# Recognition of a Megasphaera histidine kinase by a nanobody

The site on this histidine kinase from Megasphaera posed a mixed chemical problem. A helix, neighbouring strands and loops placed aliphatic side chains among charges and exposed backbone groups, so a binder had to cover nonpolar surface while compensating polar atoms for the water they lost.

Target sequence, possibly a single domain: MNTKAEKFKAYIDKVDPKAFTVNEMKDDERHSVAFQSGIEVKGQRLPFLVLIDDSIYVMLRIFVATGVVNDGNKAAIYDFINQGNKEYKVFKFYISDNGDIVLDICLPATDDAFDPQLVDAMIRQVAYPYLNDNLTSILEKV

Starting nanobody: DVQLQASGGGSVQAGGSLRLSCVASQNISDFAATGWYRQVPGSQRERVALIYDDKTKYAGSVEGRFTISRDNAKNSIYLQMNNLKPEDSAVYYCRALNGRLYWGQGTQVTVSS

Computed backbone of the complex, before any changes:
Amino acid sequence: MNTKAEKFKAYIDKVDPKAFTVNEMKDDERHSVAFQSGIEVKGQRLPFLVLIDDSIYVMLRIFVATGVVNDGNKAAIYDFINQGNKEYKVFKFYISDNGDIVLDICLPATDDAFDPQLVDAMIRQVAYPYLNDNLTSILEKV
Amino acid sequence: DVQLQASGGGSVQAGGSLRLSCVASQNISDFAATGWYRQVPGSQRERVALIYDDKTKYAGSVEGRFTISRDNAKNSIYLQMNNLKPEDSAVYYCRALNGRLYWGQGTQVTVSS
């Protein structure tokens, strides 16, 4: 397990040991680890990942809705997610090749600078309030 | 895996009414959104009616004539279609979102002049 992933695992074991399912990616050159969980928003459990590897990037990934984007709604969804990207410094909000609406938050950190509490803060203080305020508007467009 | 079964289509004269039903294989209270779509051959499916976060939205062409509703006890979603017009003729599909998108089988609605 890479150094940042070990730090994150030690943190979650201390604060909520059942919050995540931990998956190490075999045969990966960057020793990637996926921490799998979900965010409860408006009665829906949205799948959520923390992706940590040997790079300087920690990626938080939320699957807002899967397979929902088509030619008929793409323009409205694109306009909506563009506003989210403009308003939030850390957002990478996009439509995947499979038509998924995905919200990524990338946290650059070296091993020594990595703070697991910052990951937790991004989930609780940024991603959740945004989704709680905006999921209904997204659902209207799909 | 969610299965949706749509029914209630048929042939009616203009001005008539039909009620479409869609039965889900799991508890519909778990769905983030449910709706009815329709398709004329050679066109994309268009949204007719949507329930999301206890709200409803309708296509402008059916507003005031169609009503979407749900019955959680029967795991069913309904589309009441009143004052039907020939332009409403299409295959109607129910749709549900529970993390991912699920479609029902289509039911044909034919409205004659």
């Amino acid at each position: 397990m890479n150094t940042k992933a070990e730090k994150f695992k030690a943190y979650i074991d201390k604060v909520d040991p059942k919050a995540f399912t931990v998956n190490e990616m075999k045969d990966d050159e960057r020793h990637s680890v996926a921490f799998q969980s979900g965010i409860e928003v408006k009665g829906q459990r949205l799948p959520f990942l923390v992706l940590i590897d040997d790079s300087i990037y920690v990626m938080l990934r939320i699957f807002v809705a899967t397979g929902v984007v088509n030619d008929g709604n793409k323009a409205a969804i694109y306009d909506f997610i563009n506003q989210g990207n403009k308003e939030y410094k850390v957002f990478k909000f996009y439509i995947s090749d499979n038509g998924d609406i995905v919200l990524d938050i990338c946290l650059p950190a070296t091993d020594d600078a990595f703070d697991p509490q910052l990951v937790d803060a991004m989930i609780r203080q940024v991603a959740y309030p945004y989704l709680n305020d905006n999921l209904t508007s997204i659902l209207e467009k799909v | 895996d969610v299965q949706l079964q749509a029914s209630g289509g048929g042939s009616v004269q203009a001005g008539g009414s039909l009620r479409l039903s869609c039965v889900a294989s799991q508890n519909i209270s778990d769905f983030a959104a449910t709706g009815w779509y329709r398709q004329v051959p050679g066109s994309q499916r268009e949204r007719v009616a949507l329930i999301y976060d206890d709200k409803t939205k309708y296509a402008g062409s059916v507003e005031g004539r169609f009503t979407i509703s749900r019955d959680n006890a029967k795991n069913s979603i309904y589309l009441q279609m009143n004052n039907l017009k020939p332009e409403d003729s299409a295959v109607y599909y129910c749709r549900a979102l529970n993390g991912r998108l699920y479609w029902g089988q289509g039911t044909q609605v034919t409205v004659s002049s």

All structures and binding changes described here came from a computer model's assessment of each variant, not from measurement. Numbering is sequential along each chain and follows no antibody scheme.

Initially, the binder's first two recognition loops, CDR1 and CDR2, met the target helix bearing Thr136, Leu139 and Glu140, while CDR3 lay against target Thr66 to Val68. Binder Asp53 and Lys57 formed salt bridges with target Lys42 and Glu140, respectively, and binder Arg47 and Arg95 hydrogen-bonded to the backbone at the end of the target chain.

## 1. Positions 30 and 31

Against the starting design, aspartate 30 to asparagine with phenylalanine 31 to tyrosine was predicted to leave the nanobody a poorer binder. In CDR1, Asp30 had made a backbone hydrogen bond to target Gln44, which Phe31 only grazed. The mutant could not be placed reliably, leaving the loss unexplained, and the starting design remained the current lead.

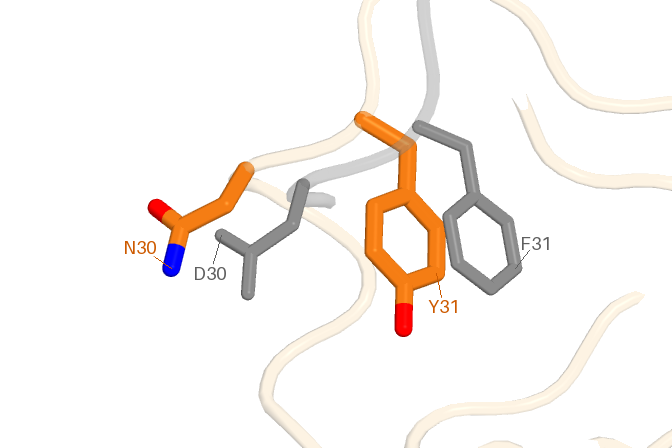
Aspartate 30 to asparagine and phenylalanine 31 to tyrosine, with old side chains gray and new ones orange; target residues, blue in other close-ups, are too distant to appear. Each close-up shows one of several predicted models, with close polar atoms joined by dashes; the text counts only contacts that most of the models share.

## 2. Positions 33, 97 and 101

The computed outcome for alanine 33 to valine, leucine 97 to valine and leucine 101 to isoleucine was a gain over the current lead. In CDR1, Val33 reached target Leu139 and Glu140, where alanine had made no lasting contact. In CDR3, residue 97 moved from target Val68 to Leu139, and residue 101 traded its backbone bond to target Thr66 for packing against Val68 and Val142.

Better nonpolar coverage probably outweighed the lost hydrogen bonds, including those from binder Asp30 and Tyr37, though no single substitution could be credited. All three were carried forward.

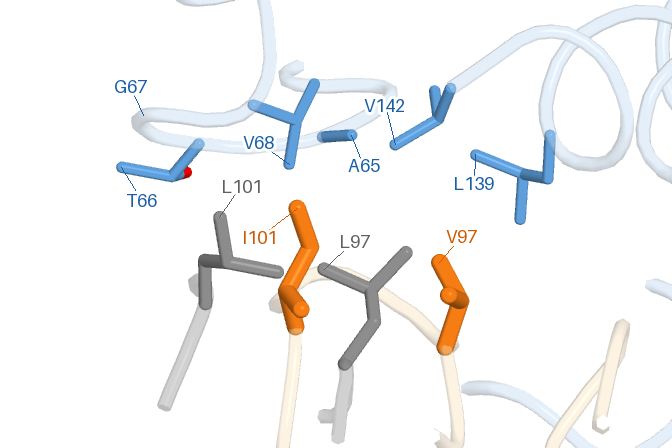
Leucine 97 to valine and leucine 101 to isoleucine, beside target Thr66, Val68, Leu139 and Val142.

## 3. Positions 30, 53 and 95

Predicted affinity for the mutant with aspartate 30 to glutamate, aspartate 53 to tyrosine and arginine 95 to asparagine fell sharply. No dependable complex emerged. Tyrosine could not replace the charge of Asp53 opposite target Lys42, and asparagine was perhaps too short to reach from CDR3 to the backbone of target Val142.

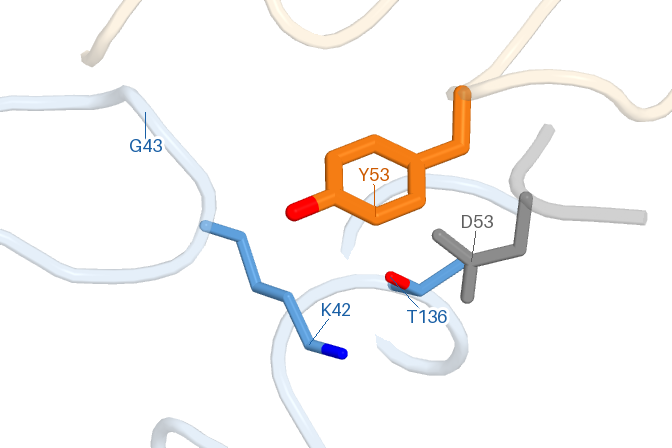
Aspartate 53 to tyrosine, near target Lys42, Gly43 and Thr136.

## 4. Positions 53 and 101

After aspartate 53 to methionine and isoleucine 101 to proline, modelled affinity was far lower. Methionine removed the partner charge for target Lys42, while proline may have distorted CDR3 where it had covered target Val68 and Val142. The binding geometry was too uncertain to confirm either explanation.

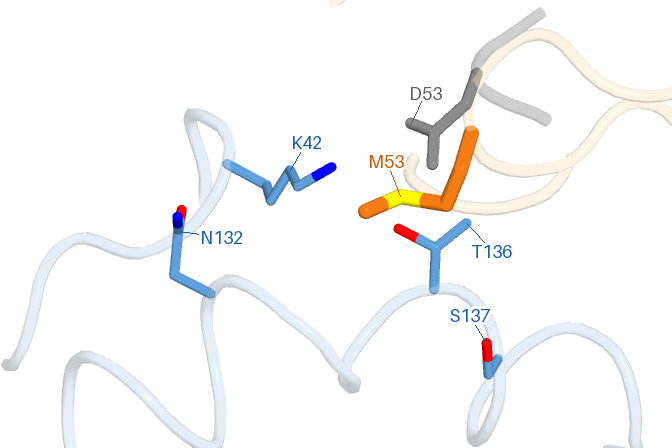
Aspartate 53 to methionine, overlaid on the earlier design's pose, with target Lys42, Asn132, Thr136 and Ser137.

## 5. Positions 52, 95 and 100

Against the current lead, tyrosine 52 to phenylalanine, arginine 95 to valine and arginine 100 to tyrosine were predicted to give a much poorer binder. Its placement was unresolved. Phenylalanine kept the CDR2 ring that had rested on target Thr136 and Glu140, and binder Arg100 had been peripheral. Losing the Arg95 bond to target Val142 was therefore a plausible, unproven cause.

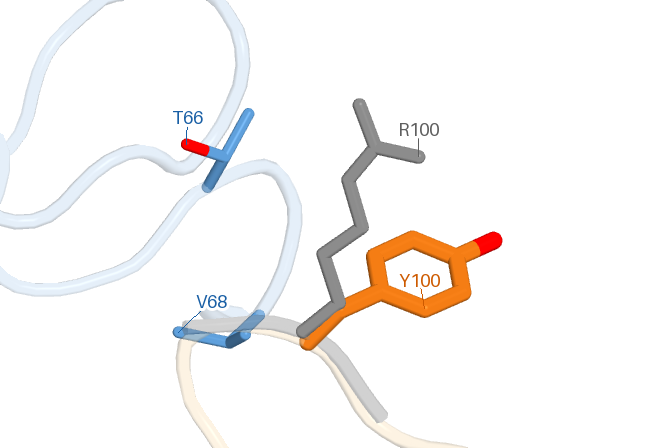
Arginine 100 to tyrosine, overlaid on the earlier design's pose, with target Thr66 and Val68.

## 6. Positions 33 and 100

The computed outcome for valine 33 to leucine with arginine 100 to leucine was a large loss. Val33 had fitted against target Leu139 and Glu140, where a longer side chain might crowd the helix. Arg100 had only brushed target Thr66 and Val68, but without a trustworthy complex its replacement could not be cleared of blame.

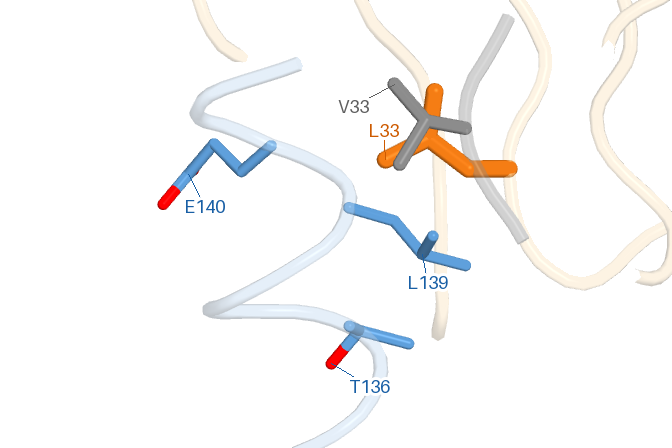
Valine 33 to leucine, beside target Thr136, Leu139 and Glu140.

## 7. Positions 30, 52 and 99

Predicted affinity for the combination of aspartate 30 to tyrosine, tyrosine 52 to isoleucine and glycine 99 to serine dropped steeply. The mutant found no convincing orientation. Isoleucine may have been a poor substitute for a flat ring against the target helix. Whether Ser99 could preserve the backbone pairing between CDR3 and target Thr66 remained unknown.

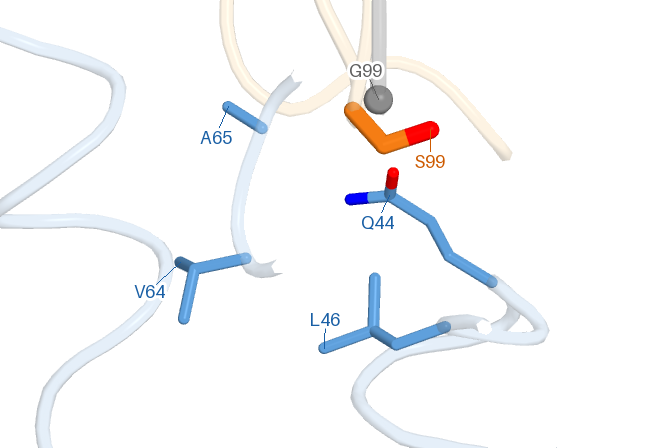
Glycine 99 to serine, near target Gln44, Leu46, Val64 and Ala65.

## 8. Positions 95 and 98

After arginine 95 to valine and asparagine 98 to aspartate, expected affinity was much lower. Valine's side chain could not donate a hydrogen bond to target Val142, and aspartate introduced a charge where Asn98 had leaned on target Gln44. Either CDR3 change might have contributed; no reliable structure distinguished them.

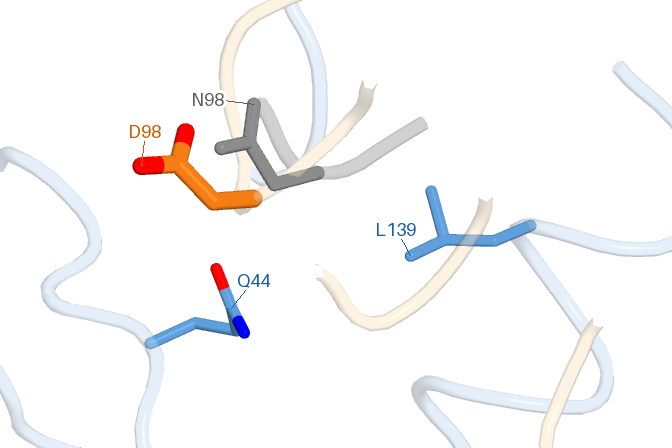
Asparagine 98 to aspartate, with target Gln44 and Leu139.

## 9. Positions 50, 53 and 57

Leucine 50 to glutamate, aspartate 53 to threonine and lysine 57 to arginine were predicted to leave a far poorer binder than the current lead. These CDR2 substitutions altered the partners of both target Lys42 and Glu140 and added an acid near the latter. Charge mismatch was a reasonable inference, although the complex was poorly defined.

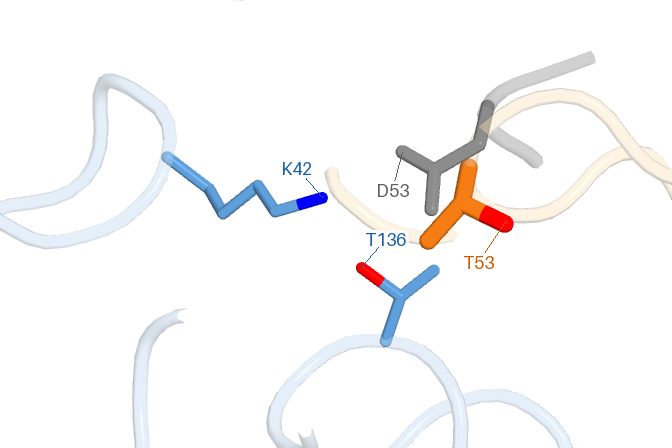
Aspartate 53 to threonine, overlaid on the earlier design's pose, with target Lys42 and Thr136.

## 10. Positions 52 and 100

The modelled outcome for tyrosine 52 to lysine with arginine 100 to leucine was a heavy loss. Lysine might have seemed suited to target Glu140, yet no credible arrangement resulted. A flexible chain possibly failed to replace the ring's broad surface, though the change at binder position 100 confounded that reading.

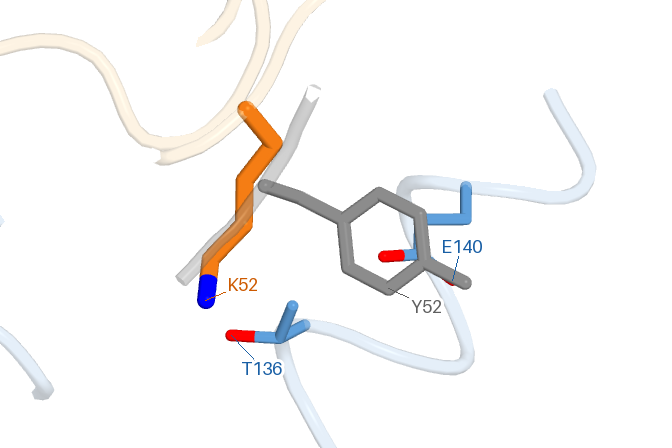
Tyrosine 52 to lysine, beside target Thr136 and Glu140.

## 11. Positions 30 and 99

Predicted affinity for the mutant with aspartate 30 to alanine and glycine 99 to glutamine went up. Gln99 kept the backbone pairing with target Thr66, lay against target Leu46 and Pro47, and added hydrogen bonds to target Gln44 and the Phe63 backbone. Glutamine offers a nonpolar stem and an amide tip, apparently a good match for these strands. Ala30 stayed marginal, so the contacts pointed to Gln99 without isolating it. Both substitutions entered the current lead.

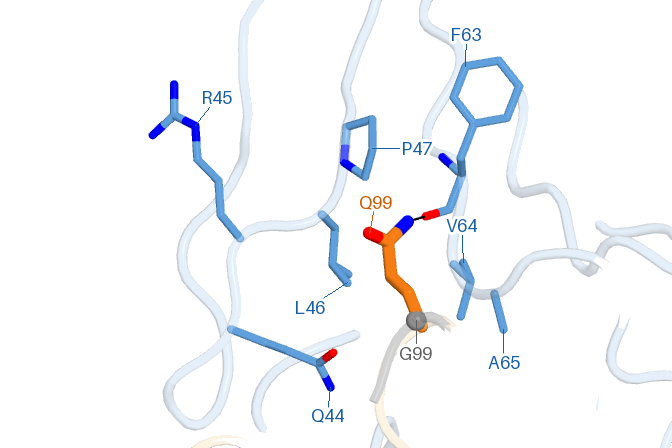
Glycine 99 to glutamine, among target Gln44, Leu46, Pro47 and Phe63.

## 12. Positions 53 and 98

After aspartate 53 to tyrosine and asparagine 98 to serine, computed affinity was far lower. The salt bridge to target Lys42 was again forfeited, and the side chain facing target Gln44 shrank. With the docking uncertain, their separate costs could not be judged.

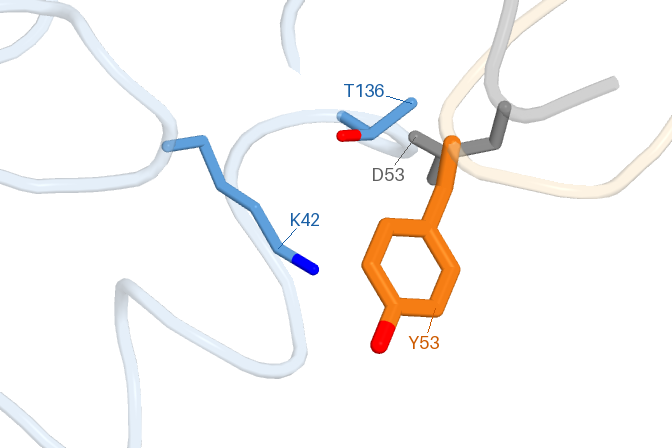
Aspartate 53 to tyrosine, with target Lys42 and Thr136.

## 13. Positions 30 and 53

Against the current lead, alanine 30 to glutamate with aspartate 53 to serine was predicted to weaken binding. Glu30 remained at the rim. Short, neutral Ser53 lost both the salt bridge to target Lys42 and the hydrogen bond to target Thr136, and new packing of binder Gln99 against target Ala65 apparently did not compensate.

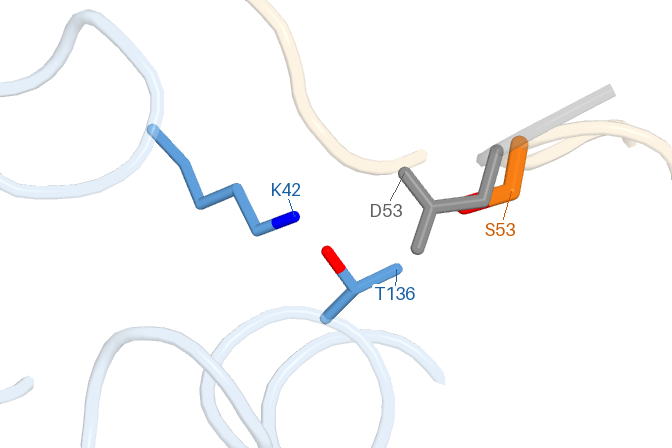
Aspartate 53 to serine, with target Lys42 and Thr136.

## 14. Positions 32, 53 and 95

The computed outcome for alanine 32 to valine, aspartate 53 to glutamine and arginine 95 to lysine was a large loss. Val32 extended CDR1 packing to target Gln44 and Thr136, and Lys95 retained the bond to target Val142. Gln53, however, lost the polar links to target Lys42 and Thr136, a likely cost, and binder Gln99 gave up its bond to target Gln44.

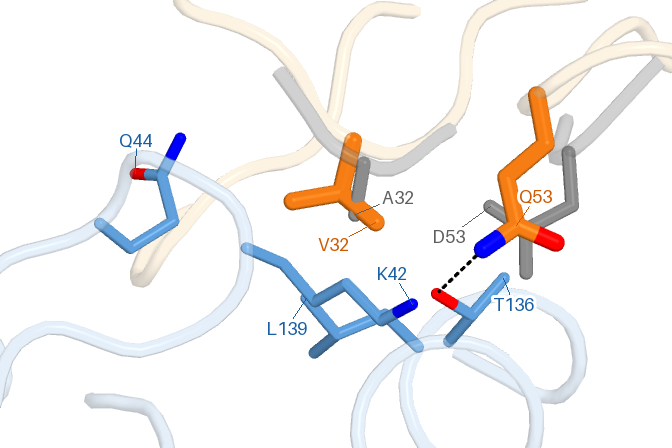
Alanine 32 to valine and aspartate 53 to glutamine, near target Lys42, Gln44, Thr136 and Leu139.

## 15. Positions 99 and 101

Predicted affinity for glutamine 99 to arginine with isoleucine 101 to glutamate went down markedly. Arg99 preserved most of glutamine's contacts but missed the backbone of target Phe63. Glu101 still met target Val68 but left Val142, and a carboxylate on that nonpolar surface probably paid for shedding water.

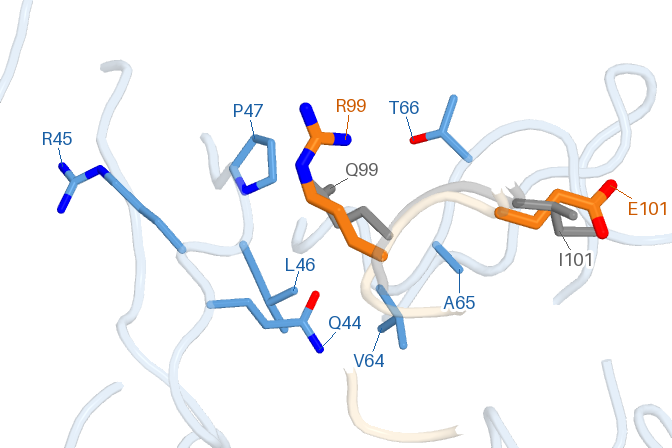
Glutamine 99 to arginine and isoleucine 101 to glutamate, with target Gln44, Leu46, Pro47 and Thr66.

## 16. Positions 28 and 32

After isoleucine 28 to leucine and alanine 32 to leucine, both in CDR1, modelled affinity was higher. Ala32 had touched only target Leu139, whereas Leu32 also reached target Lys42, Gln44 and Leu135. Its larger hydrocarbon group presumably filled space between helix and strand. Residue 28 made no persistent contact in either form, though an indirect effect remained possible. Both substitutions were kept.

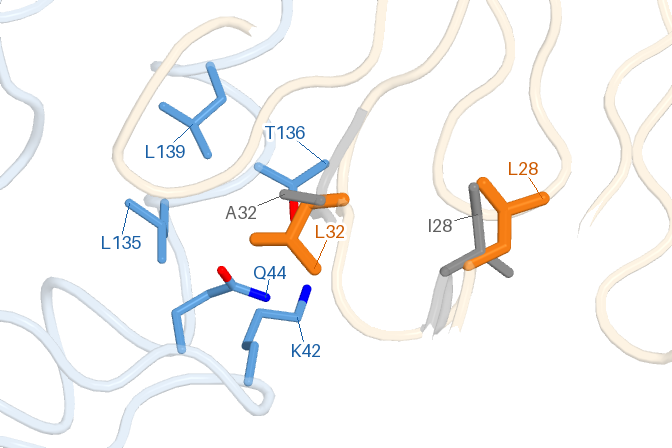
Alanine 32 to leucine and isoleucine 28 to leucine, with target Lys42, Gln44, Leu135 and Leu139.

## What the predictions favored

The best design combined the substitutions of mutants 2, 11 and 16. It was predicted to bind far better than the starting nanobody, with moderate confidence in its interface.

Final sequence: DVQLQASGGGSVQAGGSLRLSCVASQNLSAFLVTGWYRQVPGSQRERVALIYDDKTKYAGSVEGRFTISRDNAKNSIYLQMNNLKPEDSAVYYCRAVNQRIYWGQGTQVTVSS

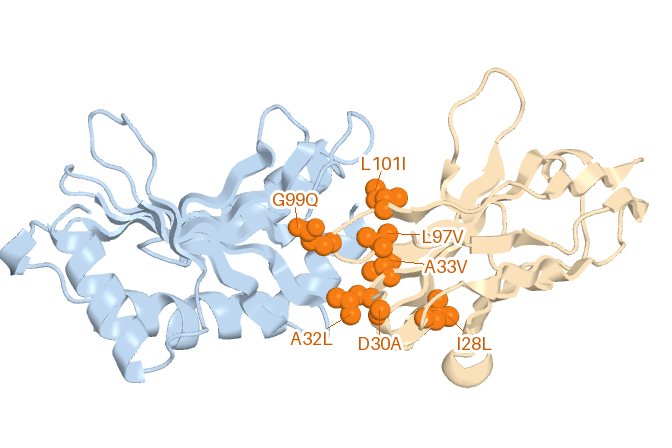
The final complex, with the target pale blue, the binder pale orange and side chains differing from the start as orange spheres.

The predictions favored aliphatic binder side chains over the target's nonpolar patches: Leu32, Val33 and Val97 around target Leu139, and Ile101 against target Val68 and Val142. Polar groups framed them. Binder Asp53 and Lys57 opposed target Lys42 and Glu140, binder Arg47 and Arg95 bonded to the target's terminal backbone, and binder Gln99 engaged target Phe63 and Thr66. The aromatic ring of binder Tyr52 covered the helix.

Because substitutions always came in groups, these preferences were inferred. The most consistent was to keep aspartate at binder position 53, since every mutant lacking it fared worse. The predictions also argued against replacing binder Tyr52, Arg95 or even the peripheral Arg100 and, more tentatively, against enlarging Val33 or putting charges at positions 99 and 101.